The starting design is a 91-residue minibinder with no well-defined position on its target, a proteasome beta subunit from Giardia. All structures and binding effects described here are inferred by computation, and none has been observed in an experiment.

Target sequence: MPLKDLDFDPYTDNGGTIIAIAGPDFAIIAGDTRLSEGYNILSRNVRKVFPVTDKIVYAASGMHADVQRLIKHMKIESTEYYLKTQKEIAIEQFIRLLSAMMYYRRSFPWYTSSIVAGIDSEGKGAVYSYDVIGSTLRTRYGSAGTGNAMICPILDEAILSKNEAEITREFAFELIQSAFRSCAERDIYTGDSVVAMCISADGIQERTFELRKD

Starting binder sequence: GPDDEDGPGVPMSPAEFAEVMRRVIRSDPGNRFFVVKGFEFVAMVRQLAEEQGEPDPDAAERRAMRKVLRWLLKRNADNPEAVAALRRYLN

Predicted complex (target, then binder):
Amino acid sequence: MPLKDLDFDPYTDNGGTIIAIAGPDFAIIAGDTRLSEGYNILSRNVRKVFPVTDKIVYAASGMHADVQRLIKHMKIESTEYYLKTQKEIAIEQFIRLLSAMMYYRRSFPWYTSSIVAGIDSEGKGAVYSYDVIGSTLRTRYGSAGTGNAMICPILDEAILSKNEAEITREFAFELIQSAFRSCAERDIYTGDSVVAMCISADGIQERTFELRKD
Amino acid sequence: GPDDEDGPGVPMSPAEFAEVMRRVIRSDPGNRFFVVKGFEFVAMVRQLAEEQGEPDPDAAERRAMRKVLRWLLKRNADNPEAVAALRRYLN
Repeated sequence: MPLKDLDFDPYTDNGGTIIAIAGPDFAIIAGDTRLSEGYNILSRNVRKVFPVTDKIVYAASGMHADVQRLIKHMKIESTEYYLKTQKEIAIEQFIRLLSAMMYYRRSFPWYTSSIVAGIDSEGKGAVYSYDVIGSTLRTRYGSAGTGNAMICPILDEAILSKNEAEITREFAFELIQSAFRSCAERDIYTGDSVVAMCISADGIQERTFELRKD
Repeated sequence: GPDDEDGPGVPMSPAEFAEVMRRVIRSDPGNRFFVVKGFEFVAMVRQLAEEQGEPDPDAAERRAMRKVLRWLLKRNADNPEAVAALRRYLN
């Protein structure tokens, strides 16, 4: 390739995997803590899950610099929402603000694979998955990141035959553990540990577990 | 061509490129990853130019620097401090 045909394209994928599951009165969202660049592990303890309120957690993989900058902007917008309305932002408004933030840059996108989890205005668990330009869909579960293709069939098999009440917190956490451990066997960009956040009317409870480190 | 021009406008030295990059980071620290990638790209182009025996490796390097500046300009279009620093060398 001639040198003058080389383009500068700084987007990089720092790897990692996100899983979220909605239950009847809770949502769990989890991300591994490995940060990679190429075949190099840059860090083993980077968080990809970010509480916004006691009822909303944002998570993302992709280019970590964009993840960090995007969540910073979203926290600022959430504070502005509170100042203007005198109400803490609900997940229904947060997802619209996030979509708008992503859409404004559709020609030069945030390089993120984002999932939002939380409790909706009726007290039900909610999961919203995003594409790169801000389109979103509410689902019963979602996954994103370098392990997504391996995670999807695991979640499909475990969840599609169950009704809402059968999705208990214990079931969801055990499924997340099993899916991450299976994923880490085949995705070198998923590993080290997982931070999982369970969101309910009582707030957020954080749990962690280990993955392989090689 | 516009990406390999050594003519009109303000030519950019490696030191001037580094100063623009520092200003871009100072204006918005979120640019740091892209600045690092920009230096890596410029260095890669320079190395390839020397390995391939290009007649003017300095011009290849300057072309790479301008591509980095143009990319950062698009990213920072709503940041006047960054725009001012970047446009000086992209006239």

Each step edits the reference, meaning the best design so far, and is compared with it.

Step 1 is F41I/R75M, and bearing these substitutions the binder is predicted to bind less strongly. The edits replace an aromatic ring in its second helix with a branched aliphatic group and remove a positive charge from its third. Neither design has a reliable pose, so the loss cannot be traced to a contact. The start remains the reference.

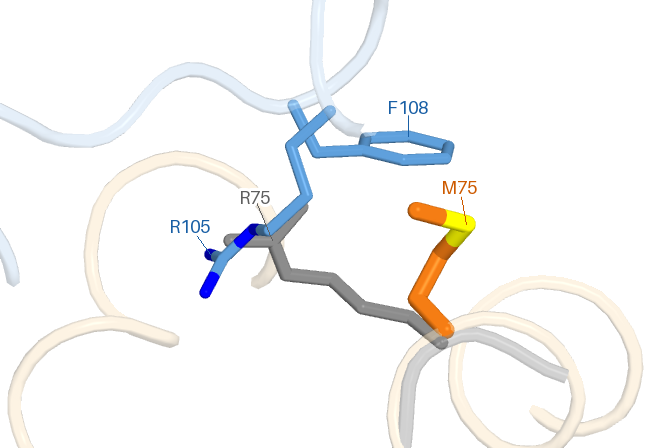
R75M near target Arg105 and Phe108, with the old binder laid onto the new pose and, as in all close-ups, the old side chain gray, the new one orange and target residues blue. Here and below, any dashes link polar atoms that lie close in one sampled model; the text goes by what most predictions agree on, which may be fewer bonds.

In step 2, the F34R/W71Q pair compromises predicted affinity. Aromatic residues in the binder's second and third helices become polar, which may remove useful nonpolar surface. The pose is still unresolved, and both edits are dropped.

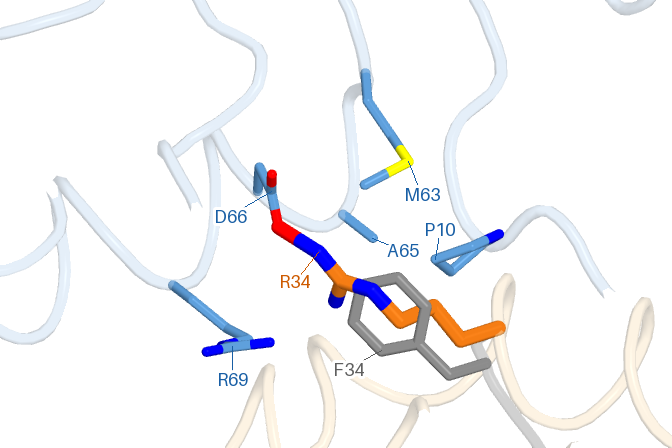
F34R with target Pro10, Met63, Ala65, Asp66 and Arg69.

For the F34Y variant in step 3, computed affinity holds roughly steady. Binder position 34 keeps its ring and gains a hydroxyl, but the binder still finds no settled place on the target. Phe34 stays.

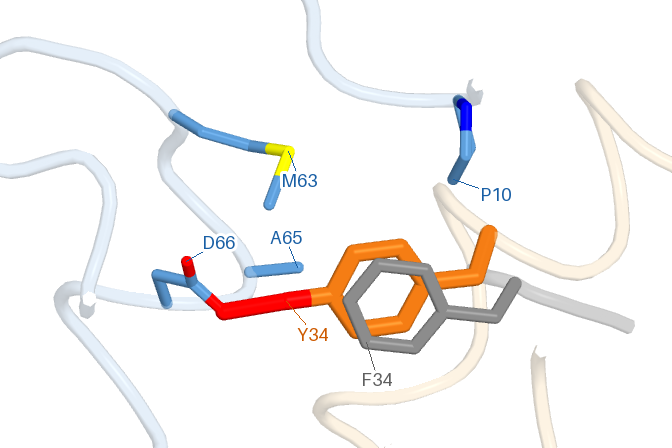
F34Y with target Pro10, Met63, Ala65 and Asp66.

Relative to the reference, K37W/L48T/R75E in step 4 weakens the modelled association. In the binder's second helix, a lysine becomes a bulky aromatic and a leucine becomes smaller and more polar, while a charge in the third helix is reversed. There is no dependable interface to explain the result, and none of the edits is kept.

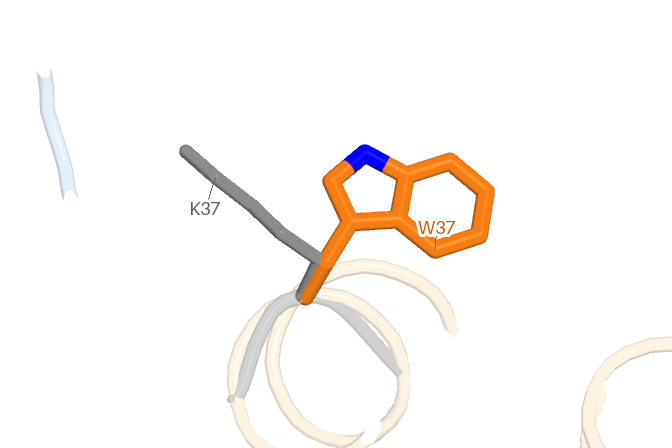
K37W, with the old binder laid onto the new pose and no target residue close enough to be drawn.

Step 5 tests F33R/K37M/A49V, for a predicted loss in affinity. All are in the binder's second helix, where they exchange a ring for a charge, neutralize a lysine and enlarge an alanine. The placement remains uncertain and their effects cannot be separated, so the start is still the reference.

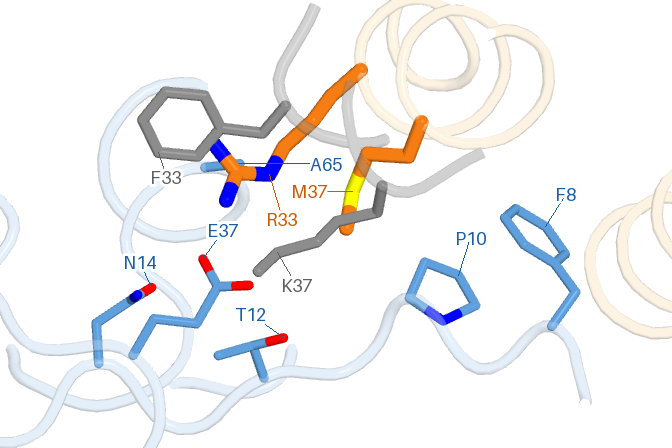
K37M and F33R with target residues including Phe8, Pro10, Glu37 and Ala65.

In step 6, V36Y/W71F makes the predicted interaction stronger than the reference's. A defined pose now appears. Binder Tyr36, in the second helix, rests against target Phe108, and binder Phe71, in the third, meets target Phe8 and Pro10. These target residues belong to loops and offer nonpolar rings, plausible partners for aromatic side chains. Neither edit is tested alone, so the credit is shared, and the pair becomes the reference.

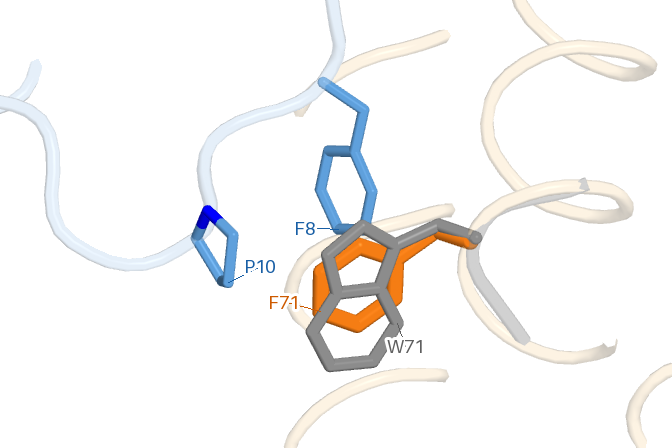
W71F with target Phe8 and Pro10, the old binder laid onto the new pose.

Step 7 is F41W, and with this substitution the binder is predicted to bind much more strongly. Binder Phe41 already lies along target Leu6, Asp7 and Phe8, and Trp41 has the same neighbors. The likely explanation is that the larger indole covers this stretch of loop more completely, since no new partner accounts for the gain. The edit is made alone, so the improvement belongs to it, and Trp41 is carried forward.

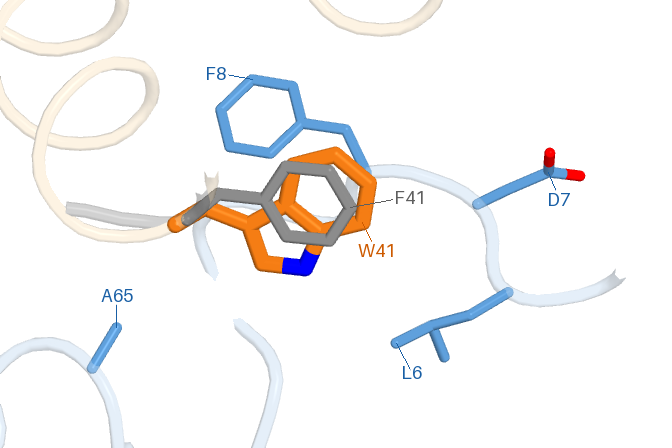
F41W with target Leu6, Asp7, Phe8 and Ala65.

The L48M edit in step 8 reduces computed affinity. Binder Leu48, farther along the second helix, nestles against target Leu3 and Leu35. Methionine keeps those contacts and also reaches target Leu42, but binder Gln52 loses its hydrogen bond to the backbone of that same residue. The longer, more flexible side chain may disturb the neighboring polar contact, and touching more of the target does not make up for the change. Leu48 stays.

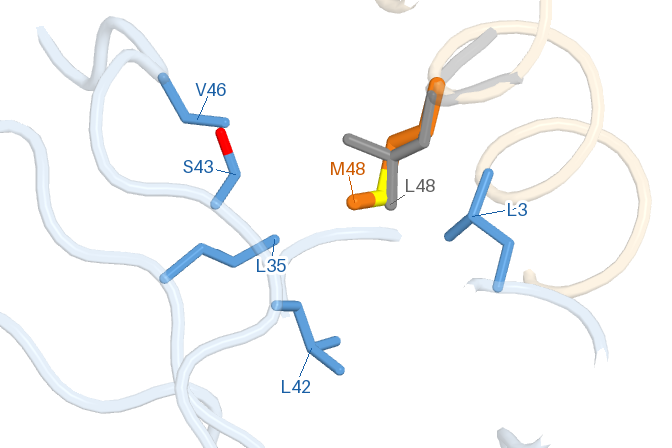
L48M with target Leu3, Leu35, Leu42, Ser43 and Val46.

For the E40Q/M44R variant in step 9, predicted affinity declines sharply. In the reference, binder Glu40 lies against target Ala65 and Arg69 and forms a salt bridge with Arg105, although it is also near the like charge of Asp66. Binder Met44 covers target His64 and Ala65, at the start of a helix. The variant has no reliable pose. Losing the salt bridge or forcing a charge into methionine's place could each be responsible, and this step cannot tell them apart. Neither edit is kept.

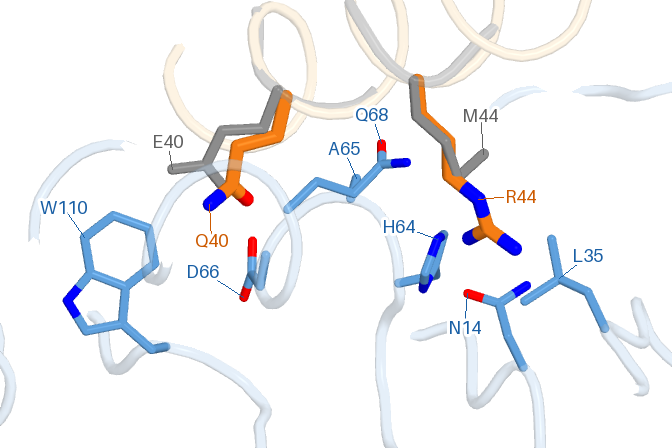
E40Q and M44R with target residues including His64, Ala65, Asp66 and Gln68, the variant laid onto the earlier design's pose.

In step 10, F33I greatly weakens the modelled association relative to the reference. Binder Phe33 sits among target Tyr11, Phe108 and Tyr111. Isoleucine keeps Tyr11 and Phe108 but no longer reaches Tyr111, and the adjacent binder Phe34 loses touch with Tyr11. Hydrophobicity alone seems insufficient here: a flat ring probably fits this aromatic patch better than a short, branched chain. Phe33 is retained.

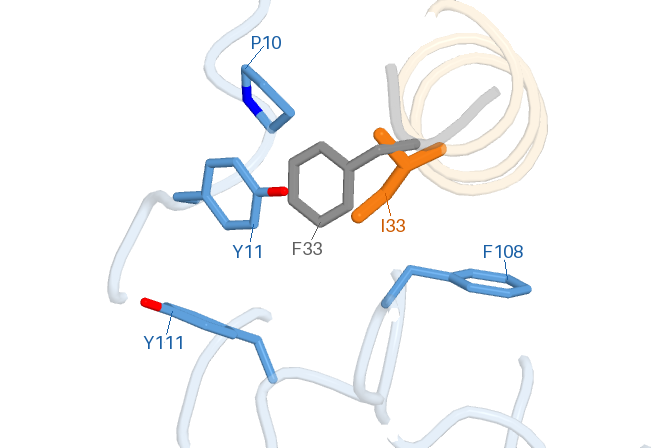
F33I with target Pro10, Tyr11, Phe108 and Tyr111.

Step 11 tests M44K, with a large predicted loss in affinity. The contacts of binder Met44 with target His64 and Ala65 give way to a model in which the whole binder is poorly placed. Lysine is about as long and flexible as methionine, so the probable cost is burying a charged tip where a nonpolar one fits. This also suggests that M44R could have been enough to cause the loss in step 9. The reference is unchanged.

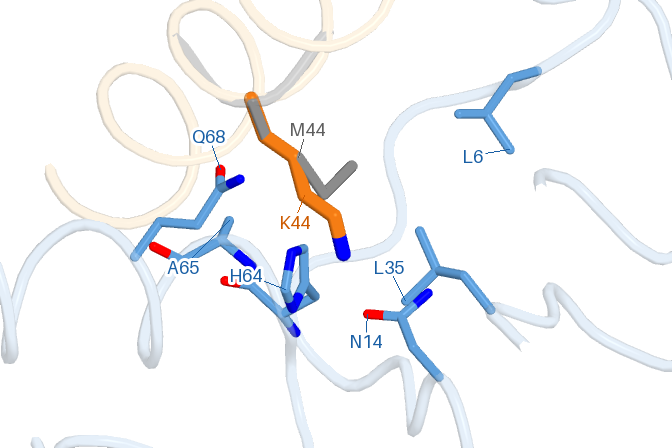
M44K with target residues including Leu35, His64, Ala65 and Gln68, the variant laid onto the earlier design's pose.

In step 12, P14V/F33R/L48Q makes the predicted interaction far weaker. Binder Pro14, in the first helix, has no consistent contact with the target. The other edits put polar groups where binder Phe33 meets the aromatic patch and where Leu48 meets target Leu3 and Leu35. The pose dissolves, plausibly because nonpolar contacts at both ends of the second helix are disrupted together, though no one edit can be blamed. All are discarded.

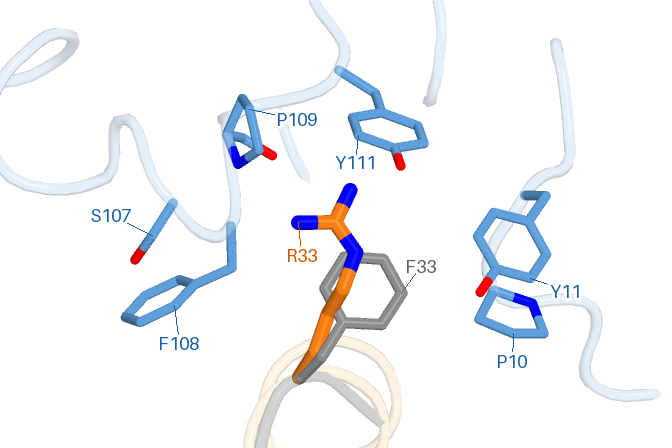
F33R with target residues including Tyr11, Phe108 and Tyr111, the variant laid onto the earlier design's pose.

Step 13 is E40Q/E51D/F71W, and bearing these edits the binder is expected to bind more strongly. Binder Gln40 stays against target Ala65 and Arg69. It gives up the salt bridge with Arg105, but the repulsion from target Asp66 is replaced by a hydrogen bond, and binder Lys37 now lies against Asp66 as well. A neutral amide may suit a spot flanked by both kinds of charge. Binder position 51 makes no lasting contact as either glutamate or aspartate, and the restored Trp71 meets target Phe8 and Pro10 as Phe71 did.

Some contacts go: binder Gln47 loses a hydrogen bond to target Gln68, and binder Phe33 now touches only Phe108, so its reach to the tyrosines may not be the whole explanation for step 10. The gain cannot be assigned to one edit, but it shows that Gln40 is tolerated, which again points to M44R in step 9. All three edits enter the reference.

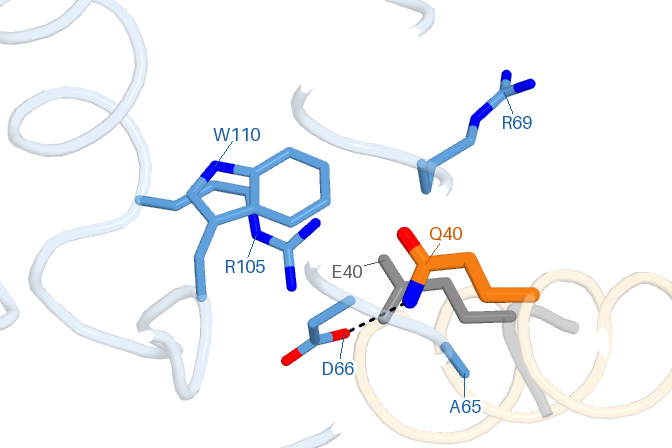
E40Q with target Ala65, Asp66, Arg69, Arg105 and Trp110.

The F33Y/F34H/V68A combination in step 14 severely compromises predicted affinity. Binder Tyr33 keeps the contact with target Phe108. Binder His34 retains Phe34's partners, target Pro10 and Tyr11, while adding Phe108 and a hydrogen bond to Tyr11, and binder Lys37 also reaches Phe108. Against these gains, Ala68 in the third helix only grazes target Phe8, which Val68 sat against. Binder Gln40 loses its hydrogen bond to target Asp66, and Gln52 loses contact with target Leu3. Looser packing around Phe8 and a more polar ring at position 34 are both possible causes. The reference stands.

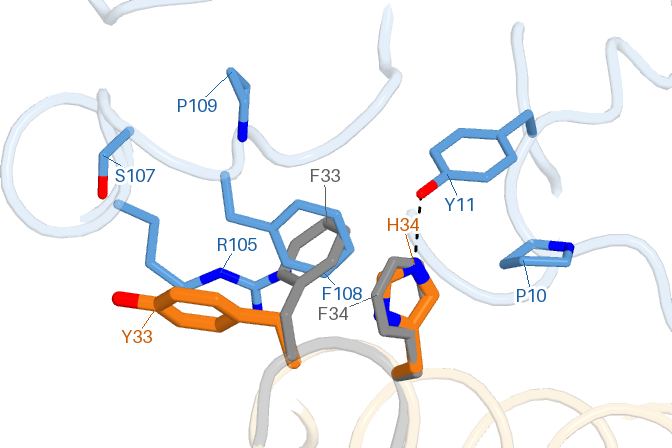
F34H and F33Y with target residues including Pro10, Tyr11, Arg105 and Phe108.

For the K37F/Q40K variant in step 15, computed affinity falls steeply. In the reference, binder Lys37 runs past target Phe8, Pro10 and Met63 and forms a salt bridge with Asp66, despite the nearby positive charge of Arg105. The edits remove both that bridge and Gln40's hydrogen bond to Asp66, and the binder shifts. Its Phe37 lands on target Thr79 and Tyr82, and Lys40 finds no steady partner. Binder Met44 leaves target His64 and Ala65, and Leu48 leaves Leu35. The polar contacts to Asp66 thus appear to help hold the helix in register, and neither edit is kept.

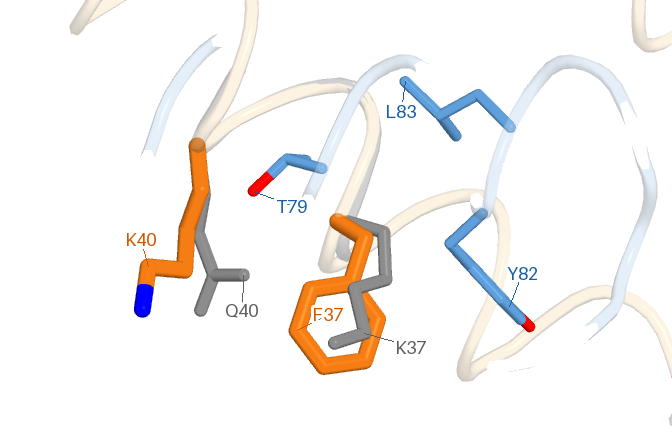
K37F and Q40K with target Thr79, Tyr82 and Leu83, the old binder laid onto the new pose.

Relative to the reference, M44Q in step 16 greatly weakens the predicted association. Binder Met44 here contacts target His64, Ala65 and Gln68, and with glutamine the binder has no trustworthy pose. Glutamine is uncharged and close to methionine in size, so charge alone cannot explain the losses at this position. Taken with arginine and lysine, the result suggests that the site disfavors a polar tip of any kind. Met44 stays.

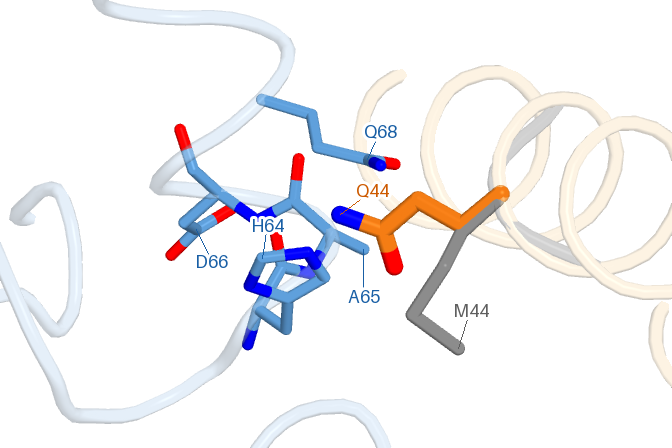
M44Q with target His64, Ala65, Asp66 and Gln68, the variant laid onto the earlier design's pose.

The best design overall is the reference from step 13, with a confidently modelled interface and far stronger predicted binding than the start. Its net edits are V36Y/E40Q/F41W/E51D, since position 71 has returned to tryptophan. Tyr36 is carried along but is not among the final interface contacts.

Final binder sequence: GPDDEDGPGVPMSPAEFAEVMRRVIRSDPGNRFFVYKGFQWVAMVRQLAEDQGEPDPDAAERRAMRKVLRWLLKRNADNPEAVAALRRYLN

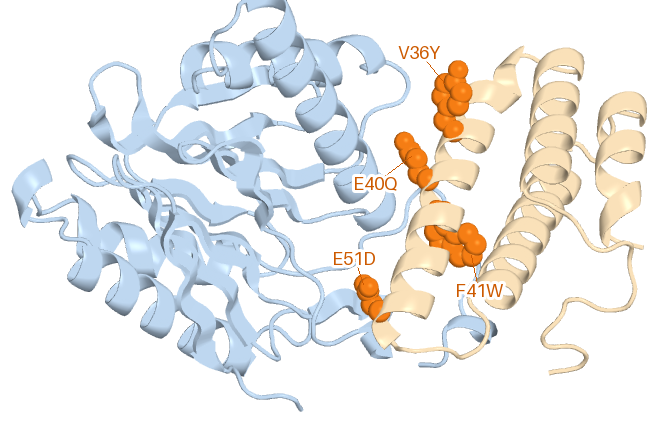
The whole final complex, with the target pale blue, the binder pale orange and side chains that differ from the start as orange spheres.

The predictions favor a binder that covers the target's N-terminal segment with large nonpolar side chains from two helices. Binder Trp41 along target Leu6 to Phe8 has the clearest support. It is joined by Val68 on target Phe8, an aromatic at binder position 71 on Phe8 and Pro10, and Phe34 on Pro10 and Tyr11. Elsewhere, the models favor binder Phe33 against target Phe108, Met44 over His64 and Ala65, and Leu48 against Leu3 and Leu35.

The favored polar contacts center on target Asp66, which pairs with binder Lys37 and a neutral Gln40, although those positions were only changed in combination. Binder Gln52 hydrogen-bonds to the backbone of target Leu42. Binder Lys67 bonds to the backbone of target Lys4 and Leu6 and forms a salt bridge with Asp7, while binder Arg63 rests on Lys4; these three binder residues were never varied. The predictions argue against a polar or charged residue at binder position 44, isoleucine at 33, methionine at 48, and removing both of the partners of target Asp66.